The target is a DUF427 domain-containing protein from Rhodococcus.

Target sequence: MSKALSHARKVQSVAPNGTVATEPNPRRIRAYFGGEVVADTTESIYVFEKDHLPAYYIPRTDVRNEFLRDSDTTSVCPRKGVATYRTIQVAGKTSVDALWTYPEPLADALDLSAYVSFYWDRVDAWFEEDEQVFVHPRDPYVRVDVLPSSRHVQIYVGDALVADTHRPKILFETGLPPRYYVPRIDVKHWLFTESTTTTACPYKGTASYVSMPSGPKDIAWFYPQTSATGIENHLSFYAERGARIVVDGKVLGV

Starting nanobody, numbered sequentially along the chain: QVQLQESGGGLVQPGGSLRLSCAASGSFYRIYSYGWYRQAPGKQREQVATIDDYDHLIYADSVKGRFTISRDNAKNTVYLQMNSLKPEDTAVYYCNAPPSVSPSDKAYSWGQGTQVTVSS

Predicted starting complex, target first:
């Protein structure tokens, strides 16, 4: 999102220039590396920056310091100051420069010196409460709403009608176009083969894909397990990969 | 696959300025980091500046205070503002970025390069 932090809430602390904000994260955050919990906190904060994904900042006191090794690496963030780094080492497994801190905040920056933050991919796994989170932290201001609907949704691939329903689930995600999920019973499943492709989403979980033998690969996806209640046992189709999606007689754009 | 295209190079006098751009296109979820590198004739490619997804900036000592890396995530573009240019800055400048749907993908893509020449 390219907009400034114009929707700052009363729970947020905002830097003087308005481009960095923090707020308490009420969720328990755990990070695992090398088979060990390296961070476990109920006192993390979100850090928001314009056009950036949110980041967890974790109190120094909630990180297992016995697993940390000093590093000579530094970097500069123009809004947050000089970052200094540490490496995680657990039982012979090493993640170089996996976390940073800003020990001396700039005069016009928020004071983050009591916190550390981690590169997502330099830790083995992340949990919010007891649910594993993939790819990046969930943004608490992104809505993922799955709504039942009586719209008539028809899906074509070429001239073939491959799905037809009057009971779709429509997924509305902040900042994205709607996605139409068709119940499996309303999909001509014999026209598709399962793919080995998977992708992950921090909000919806791990998607599996289906292809048509003579059509484009990975033209539709589904979530075998998902925290987005309502789209279990539903498929959604990629208009971008050649599905023509018709909603109440109107063809959706690509 | 991420495709990268540098632009903004050219001929400039000592003390002058240039702004390089590198636009990313192709199939990706997000570009998590960018780097600018340069290679002068007869020399090894060297890192000039990098920027990660948290805007941590790292500069080579030879360019600190003169060059600034930045990016515009809405345009999937990284920039290198080069000020107070010196003849030793003459090189082909390359950008790189990992092609990734995930931050764990470390396979880097490289652009074709843009020539910067600093001479009187």
């Amino acid at each position: 999102m390219s907009k400034a932090l114009s929707h700052a809430r009363k729970v947020q602390s905002v830097a003087p220039n308005g481009t960095v904000a923090t707020e308490p994260n009420p969720r328990r955050i755990r990070a695992y590396f090398g088979g060990e919990v390296v961070a476990d906190t109920t006192e993390s904060i979100y850090v928001f920056e314009k056009d950036h994904l949110p980041a967890y900042y974790i109190p120094r006191t909630d990180v297992r310091n016995e697993f940390l090794r000093d590093s000579d690496t530094t970097s500069v963030c123009p809004r947050k100051g000089v970052a200094t780094y540490r490496t995680i080492q657990v039982a012979g497994k090493t993640s170089v420069d996996a976390l940073w801190t800003y020990p001396e905040p700039l005069a016009d920056a928020l004071d983050l010196s009591a916190y550390v933050s981690f590169y997502w991919d330099r830790v083995d796994a992340w949990f919010e409460e007891d649910e594993q989170v993939f790819v990046h932290p969930r943004d608490p201001y992104v809505r993922v709403d799955v709504l039942p609907s009586s719209r008539h949704v028809q899906i074509y691939v070429g001239d073939a009608l491959v799905a037809d329903t009057h009971r779709p689930k429509i997924l509305f995600e902040t900042g994205l176009p709607p996605r139409y999920y068709v119940p499996r019973i309303d999909v001509k499943h014999w026209l598709f083969t399962e793919s080995t492709t998977t992708t992950a989403c921090p909000y919806k979980g791990t998607a599996s894909y289906v292809s048509m033998p003579s059509g484009p690969k990975d033209i539709a996806w589904f979530y075998p397990q998902t925290s987005a209640t309502g789209i279990e046992n539903h498929l959604s189709f990629y208009a971008e990969r050649g599905a023509r999606i018709v909603v109440d007689g109107k063809v959706l754009g690509v | 696959q991420v495709q990268l295209q540098e632009s903004g190079g050219g001929l400039v006098q000592p003390g002058g300025s240039l702004r390089l751009s590198c636009a990313a296109s192709g199939s990706f979820y997000r570009i998590y980091s960018y780097g600018w590198y340069r290679q002068a004739p007869g020399k090894q490619r060297e890192q000039v500046a990098t920027i990660d997804d948290y805007d941590h900036l790292i500069y080579a000592d030879s360019v600190k205070g003169r060059f600034t890396i930045s990016r515009d995530n809405a345009k999937n573009t990284v920039y290198l503002q080069m000020n107070s240019l010196k003849p030793e800055d003459t090189a082909v400048y390359y950008c790189n970025a990992p092609p990734s749907v995930s931050p764990s993908d470390k396979a880097y893509s490289w652009g074709q390069g843009t020539q910067v020449t600093v001479s009187s």

Nothing here has been tested at the bench, so all structures and changes in binding are computed predictions.

## Variant 1: P98R + P103G

Carrying P98R + P103G, both in CDR3, the modelled complex appears more stable than with the starting design. Pro98 has no steady contact, whereas Arg98 forms a salt bridge with the target's loop residue Asp121, despite lying near the like-charged Arg122. Gly103 gives up proline's faint touch on Asp121.

In CDR1, Tyr29 gains packing on the target's Pro202, and Tyr32 on Trp120 and Asp121. In CDR2, Tyr54 loses a backbone hydrogen bond to the target's Lys80. The salt bridge is a plausible source of the gain, but removing prolines may also let CDR3 settle differently. Both replacements enter the baseline.

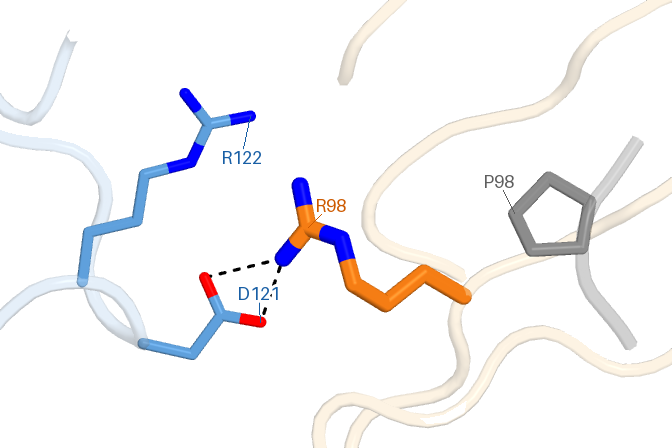
P98R beside the target's Asp121 and Arg122, with the old side chain gray, the new one orange and target residues blue. These views use one predicted model apiece and draw its polar contacts as dashes; the description keeps to bonds found in a majority of the models.

## Variant 2: D53H + D55W

With D53H + D55W in CDR2, predicted binding drops sharply, and no reliable pose emerges. In the baseline, Asp53 only grazes the target's His52 and Leu53. Asp55 does more, forming a hydrogen bond to His52 and a salt bridge with Arg79 while packing on both. Tryptophan is bulky and cannot supply that negative charge, which makes it the likelier cause, though the pair is not separated. The baseline stands.

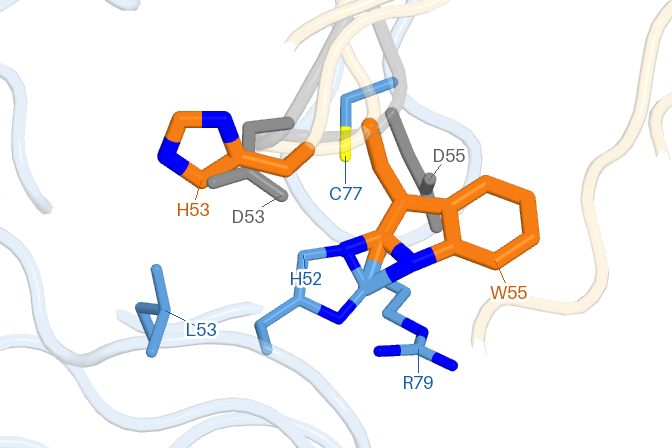
D53H + D55W with the target's His52, Leu53, Cys77 and Arg79.

## Variant 3: D52G + R98I

The D52G + R98I variant is predicted to leave the binder far less able to bind, with no dependable placement on the target. Asp52 in CDR2 normally packs on and hydrogen-bonds to the target's Tyr119, and glycine has no side chain to do either. Isoleucine at CDR3 position 98 cannot keep the salt bridge to the target's Asp121. Either loss could contribute, and neither replacement is kept.

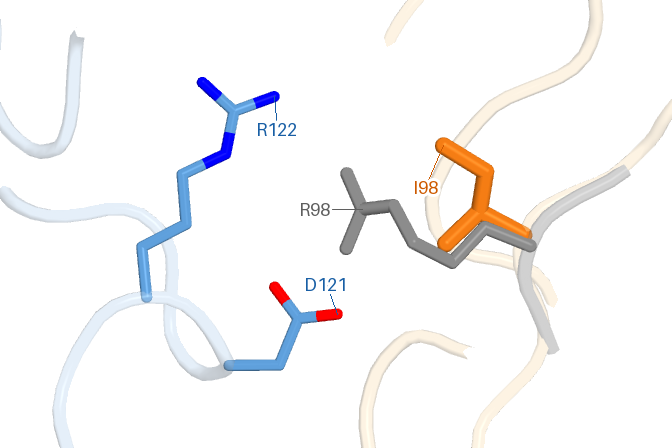
R98I, laid onto the baseline pose, near the target's Asp121 and Arg122.

## Variant 4: H56L + L57I

Once H56L + L57I is introduced in CDR2, the binder is expected to hold the target much more loosely. His56 packs on the target's Ser75, Trp100 and Tyr102 and hydrogen-bonds to Tyr85, Tyr102 and Tyr119. Leu56 retains only the packing on Trp100 and Tyr102.

Ile57 preserves the backbone-to-backbone hydrogen bond with the target's strand residue Val76 and adds packing on Pro78. The damage therefore probably comes from position 56, where a hydrocarbon side chain leaves the tyrosine hydroxyls without their partner. The baseline is unchanged.

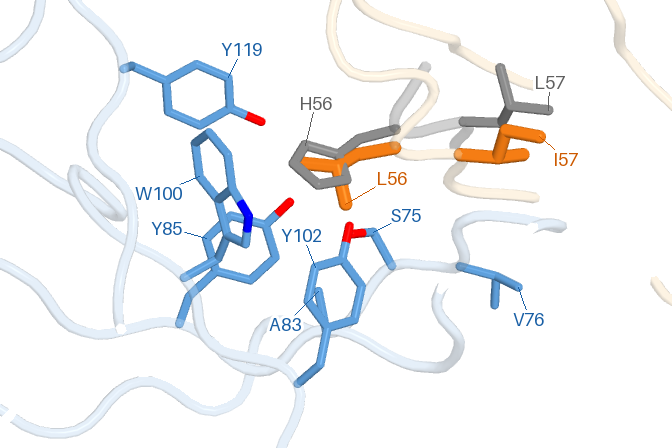
H56L + L57I among the target's Ser75, Val76, Tyr85, Trp100, Tyr102 and Tyr119.

## Variant 5: Y32F + R98N

In the modelled complex, Y32F + R98N binds about as favorably as the baseline. Tyr32 in CDR1 packs on the target's Trp120, Asp121 and Val135 and hydrogen-bonds to the Val135 backbone, while Phe32 merely brushes Leu53 and Val135. Asn98 in CDR3 loses both the Asp121 salt bridge and the unfavorable proximity to Arg122.

The binder's Leu57 gains packing on Pro78, but its Tyr29 leaves Pro202 and its Lys106 loses a hydrogen bond to the Asp121 backbone. These contacts do not explain the even result, which suggests that neither Tyr32 nor Arg98 is indispensable. The variant is not adopted.

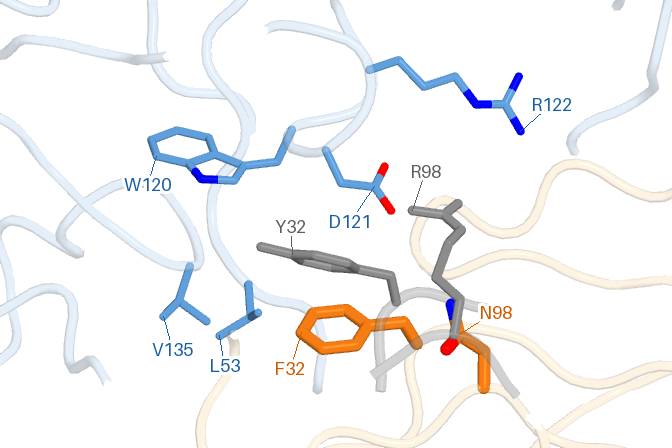
Y32F + R98N with the target's Leu53, Trp120, Asp121, Arg122 and Val135.

## Variant 6: K106Y

Carrying K106Y in CDR3, the predicted complex appears far less stable than the baseline. Lys106 hydrogen-bonds to the backbone of the target's Asp121, whereas Tyr106 finds no lasting partner, and the pose shifts. The binder's Tyr29 leaves Val135 and His136 for Gly175, while its Arg30 and Tyr32 pick up the target's Asp51 and His52, respectively.

Variant 5 loses the same hydrogen bond without evident cost, so poor accommodation of the aromatic ring may matter more than the bond itself. Lys106 stays.

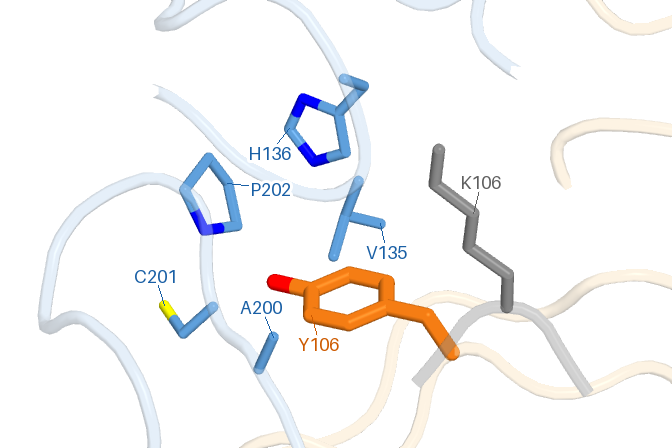
K106Y, with the old binder laid onto the new pose, and the target's Val135, His136, Ala200, Cys201 and Pro202.

## Variant 7: S100G + S102D

With S100G + S102D in CDR3, binding drops in the model. Ser100 lightly touches the target's Val135, and Gly100 makes no steady contact. Ser102 skims Thr198 and Ala200, while Asp102 packs on Phe134 and Ala200, setting a charge against nonpolar side chains.

The binder's Tyr32 also loses its packing on Trp120 and Asp121, and Lys106 loses its hydrogen bond. A poorly placed carboxylate or a more flexible loop could be responsible. Both serines are retained.

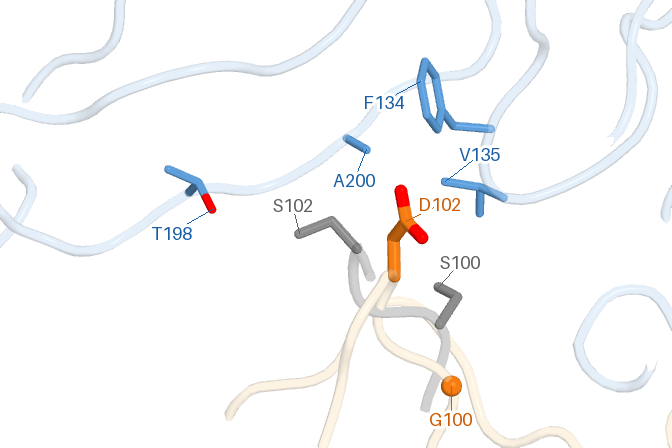
S100G + S102D near the target's Phe134, Val135, Thr198 and Ala200.

## Variant 8: D53K + S102D

The D53K + S102D variant is computed to be much less able to bind, and it yields no trustworthy pose. Both original residues make only glancing contacts, Asp53 in CDR2 with the target's His52 and Leu53, and Ser102 in CDR3 with Thr198 and Ala200. Losing these hardly explains so large a fall. Reversing the charge at position 53 may disturb CDR2, but Asp102 also appears in the weaker variant 7. Neither is carried forward.

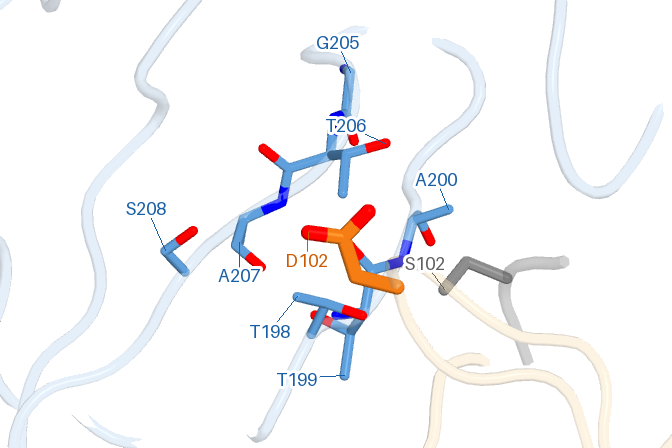
S102D, laid onto the baseline pose, beside target residues including Thr198, Thr199 and Ala200.

## Variant 9: Y54D

Once Y54D is made in CDR2, predicted binding becomes far looser and the pose is uncertain. Tyr54 packs on the target's Ala55, Trp100 and Tyr119. Aspartate removes the ring and brings a charge to this largely nonpolar patch, in a stretch of the binder that is already acidic. This single replacement suggests that the site needs ring packing, tolerates negative charge poorly, or both. The baseline keeps Tyr54.

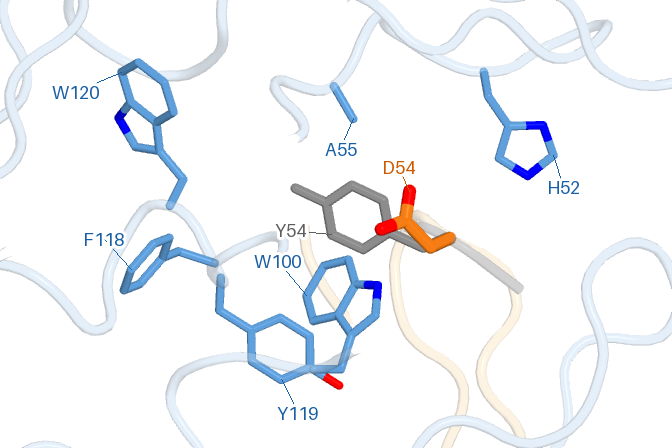
Y54D with target residues including Ala55, Trp100 and Tyr119.

## Variant 10: R30H + Y54H

In the modelled complex, R30H + Y54H binds more favorably than the baseline. His30 in CDR1 packs on the target's Leu53, as arginine does. His54 in CDR2 gives up Ala55 but keeps a ring against Trp100 and Tyr119, and the backbone hydrogen bond to Lys80 returns. The binder's Leu57 gains packing on Pro78, while Tyr29 loses its hydrogen bond to His136.

Unlike aspartate, histidine preserves aromatic packing at position 54, and its smaller ring may seat CDR2 better. The credit cannot be divided, and both replacements join the baseline.

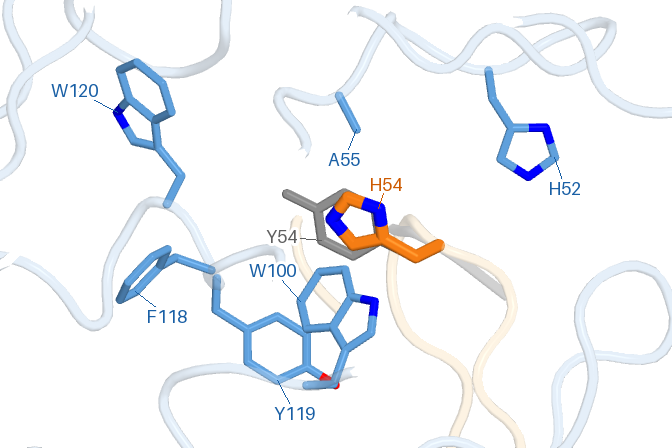
Y54H with target residues including Ala55, Trp100 and Tyr119.

## Variant 11: Y29F + S102A

Carrying Y29F + S102A, the computed complex appears much less stable than the baseline. Tyr29 in CDR1 packs on the target's Val135, Cys201 and Pro202, but Phe29 holds no steady contact. In this baseline, Ser102 in CDR3 hydrogen-bonds to Thr198 and packs on it and Thr199, whereas Ala102 only grazes Arg122.

The pose shifts. The binder's Phe28 meets Val135, Ser27 loses its hydrogen bond to Arg241, and Tyr32 leaves Trp120 and Asp121. Each replacement removes just a hydroxyl, so one or both groups probably help position the loops. The variant is dropped.

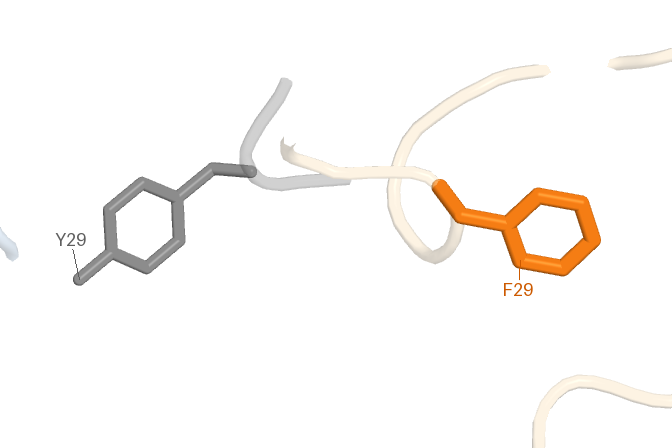
Y29F, with the old binder laid onto the new pose and no target residue close enough to draw.

## Variant 12: H56I + I58L

With H56I + I58L in CDR2, predicted binding falls steeply, and no convincing pose is found. Ile58 packs on the target's Ser75, and leucine is a modest change of shape. Isoleucine at position 56, however, cannot reproduce histidine's hydrogen bonds to the target's Tyr85, Tyr102 and Tyr119. Together with variant 4, this points to a need for a polar ring there, although neither variant isolates it. The baseline holds.

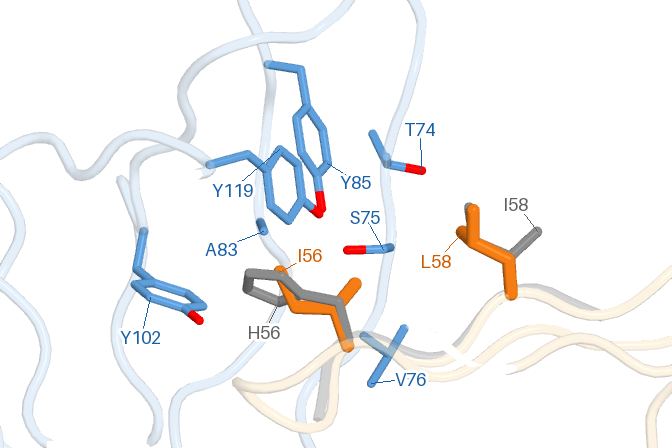
H56I + I58L, laid onto the baseline pose, with target residues including Ser75, Tyr85, Tyr102 and Tyr119.

## Variant 13: K106Y

Made on the baseline containing His30 and His54, K106Y is predicted to leave the binder less able to bind. The CDR3 lysine's hydrogen bond to the target's Asp121 backbone again disappears, and tyrosine offers no contact in return. The penalty is milder than in variant 6, but both backgrounds favor the flexible, positive side chain near this acidic residue. Lys106 remains.

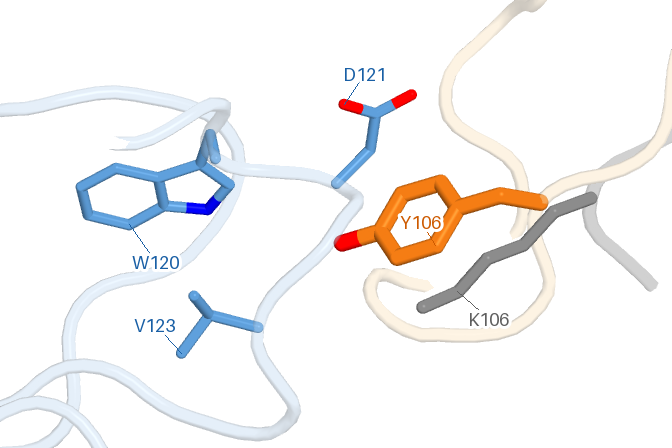
K106Y near the target's Trp120, Asp121 and Val123.

## Variant 14: S33R

Once S33R is introduced in CDR1, the binder is expected to bind more tightly. Ser33 has no steady contact, while the longer Arg33 reaches the target's Asp121 and forms a salt bridge. It lies near the target's Arg122, but the binder's Arg98 is now clear of that like charge and keeps its own bridge to Asp121. The added charge pairing probably accounts for the gain, and S33R is kept.

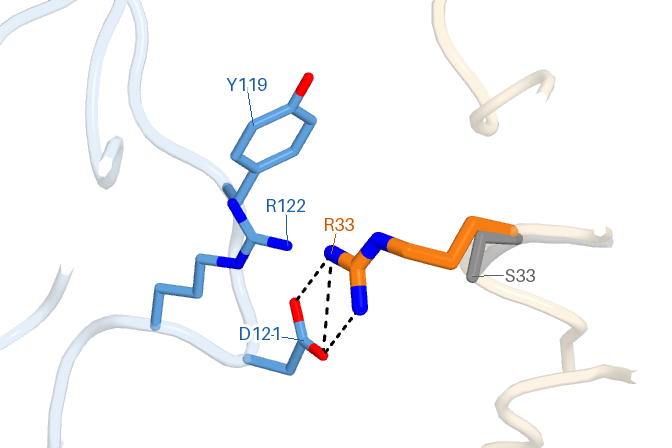
S33R with the target's Tyr119, Asp121 and Arg122.

## What this target wants

The best design is variant 14, carrying R30H + S33R + Y54H + P98R + P103G. It is predicted to bind far better than the start, with a confidently modelled interface.

Final sequence: QVQLQESGGGLVQPGGSLRLSCAASGSFYHIYRYGWYRQAPGKQREQVATIDDHDHLIYADSVKGRFTISRDNAKNTVYLQMNSLKPEDTAVYYCNARPSVSGSDKAYSWGQGTQVTVSS

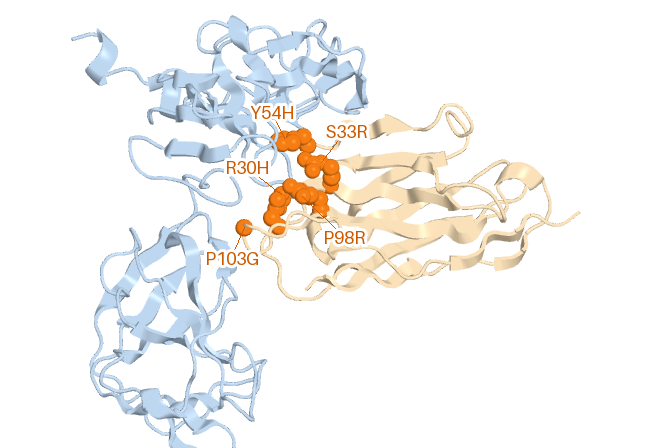
The whole final complex, with the target pale blue, the binder pale orange and side chains that differ from the start as orange spheres.

The predictions favor an interface centered on CDR2. His56 supplies a polar ring for the target's Tyr85, Tyr102 and Tyr119, and position 54 suits a ring against Trp100 and Tyr119. Asp52 bonds to Tyr119, Asp55 pairs with Arg79, and the backbone of Leu57 bonds to Val76.

Around that core, the models favor positive charge facing the target's Asp121, most clearly from Arg33 and less certainly from Arg98. They also favor keeping Tyr29, which in the final design packs on Val135, His136, Cys201 and Pro202 and hydrogen-bonds to Glu173.

The clearest replacements to avoid are aspartate at position 54 and tyrosine at 106. Paired replacements also argue, less directly, against aliphatic residues at 56, removing the CDR2 aspartates, and losing the hydroxyls of Tyr29 and Ser102.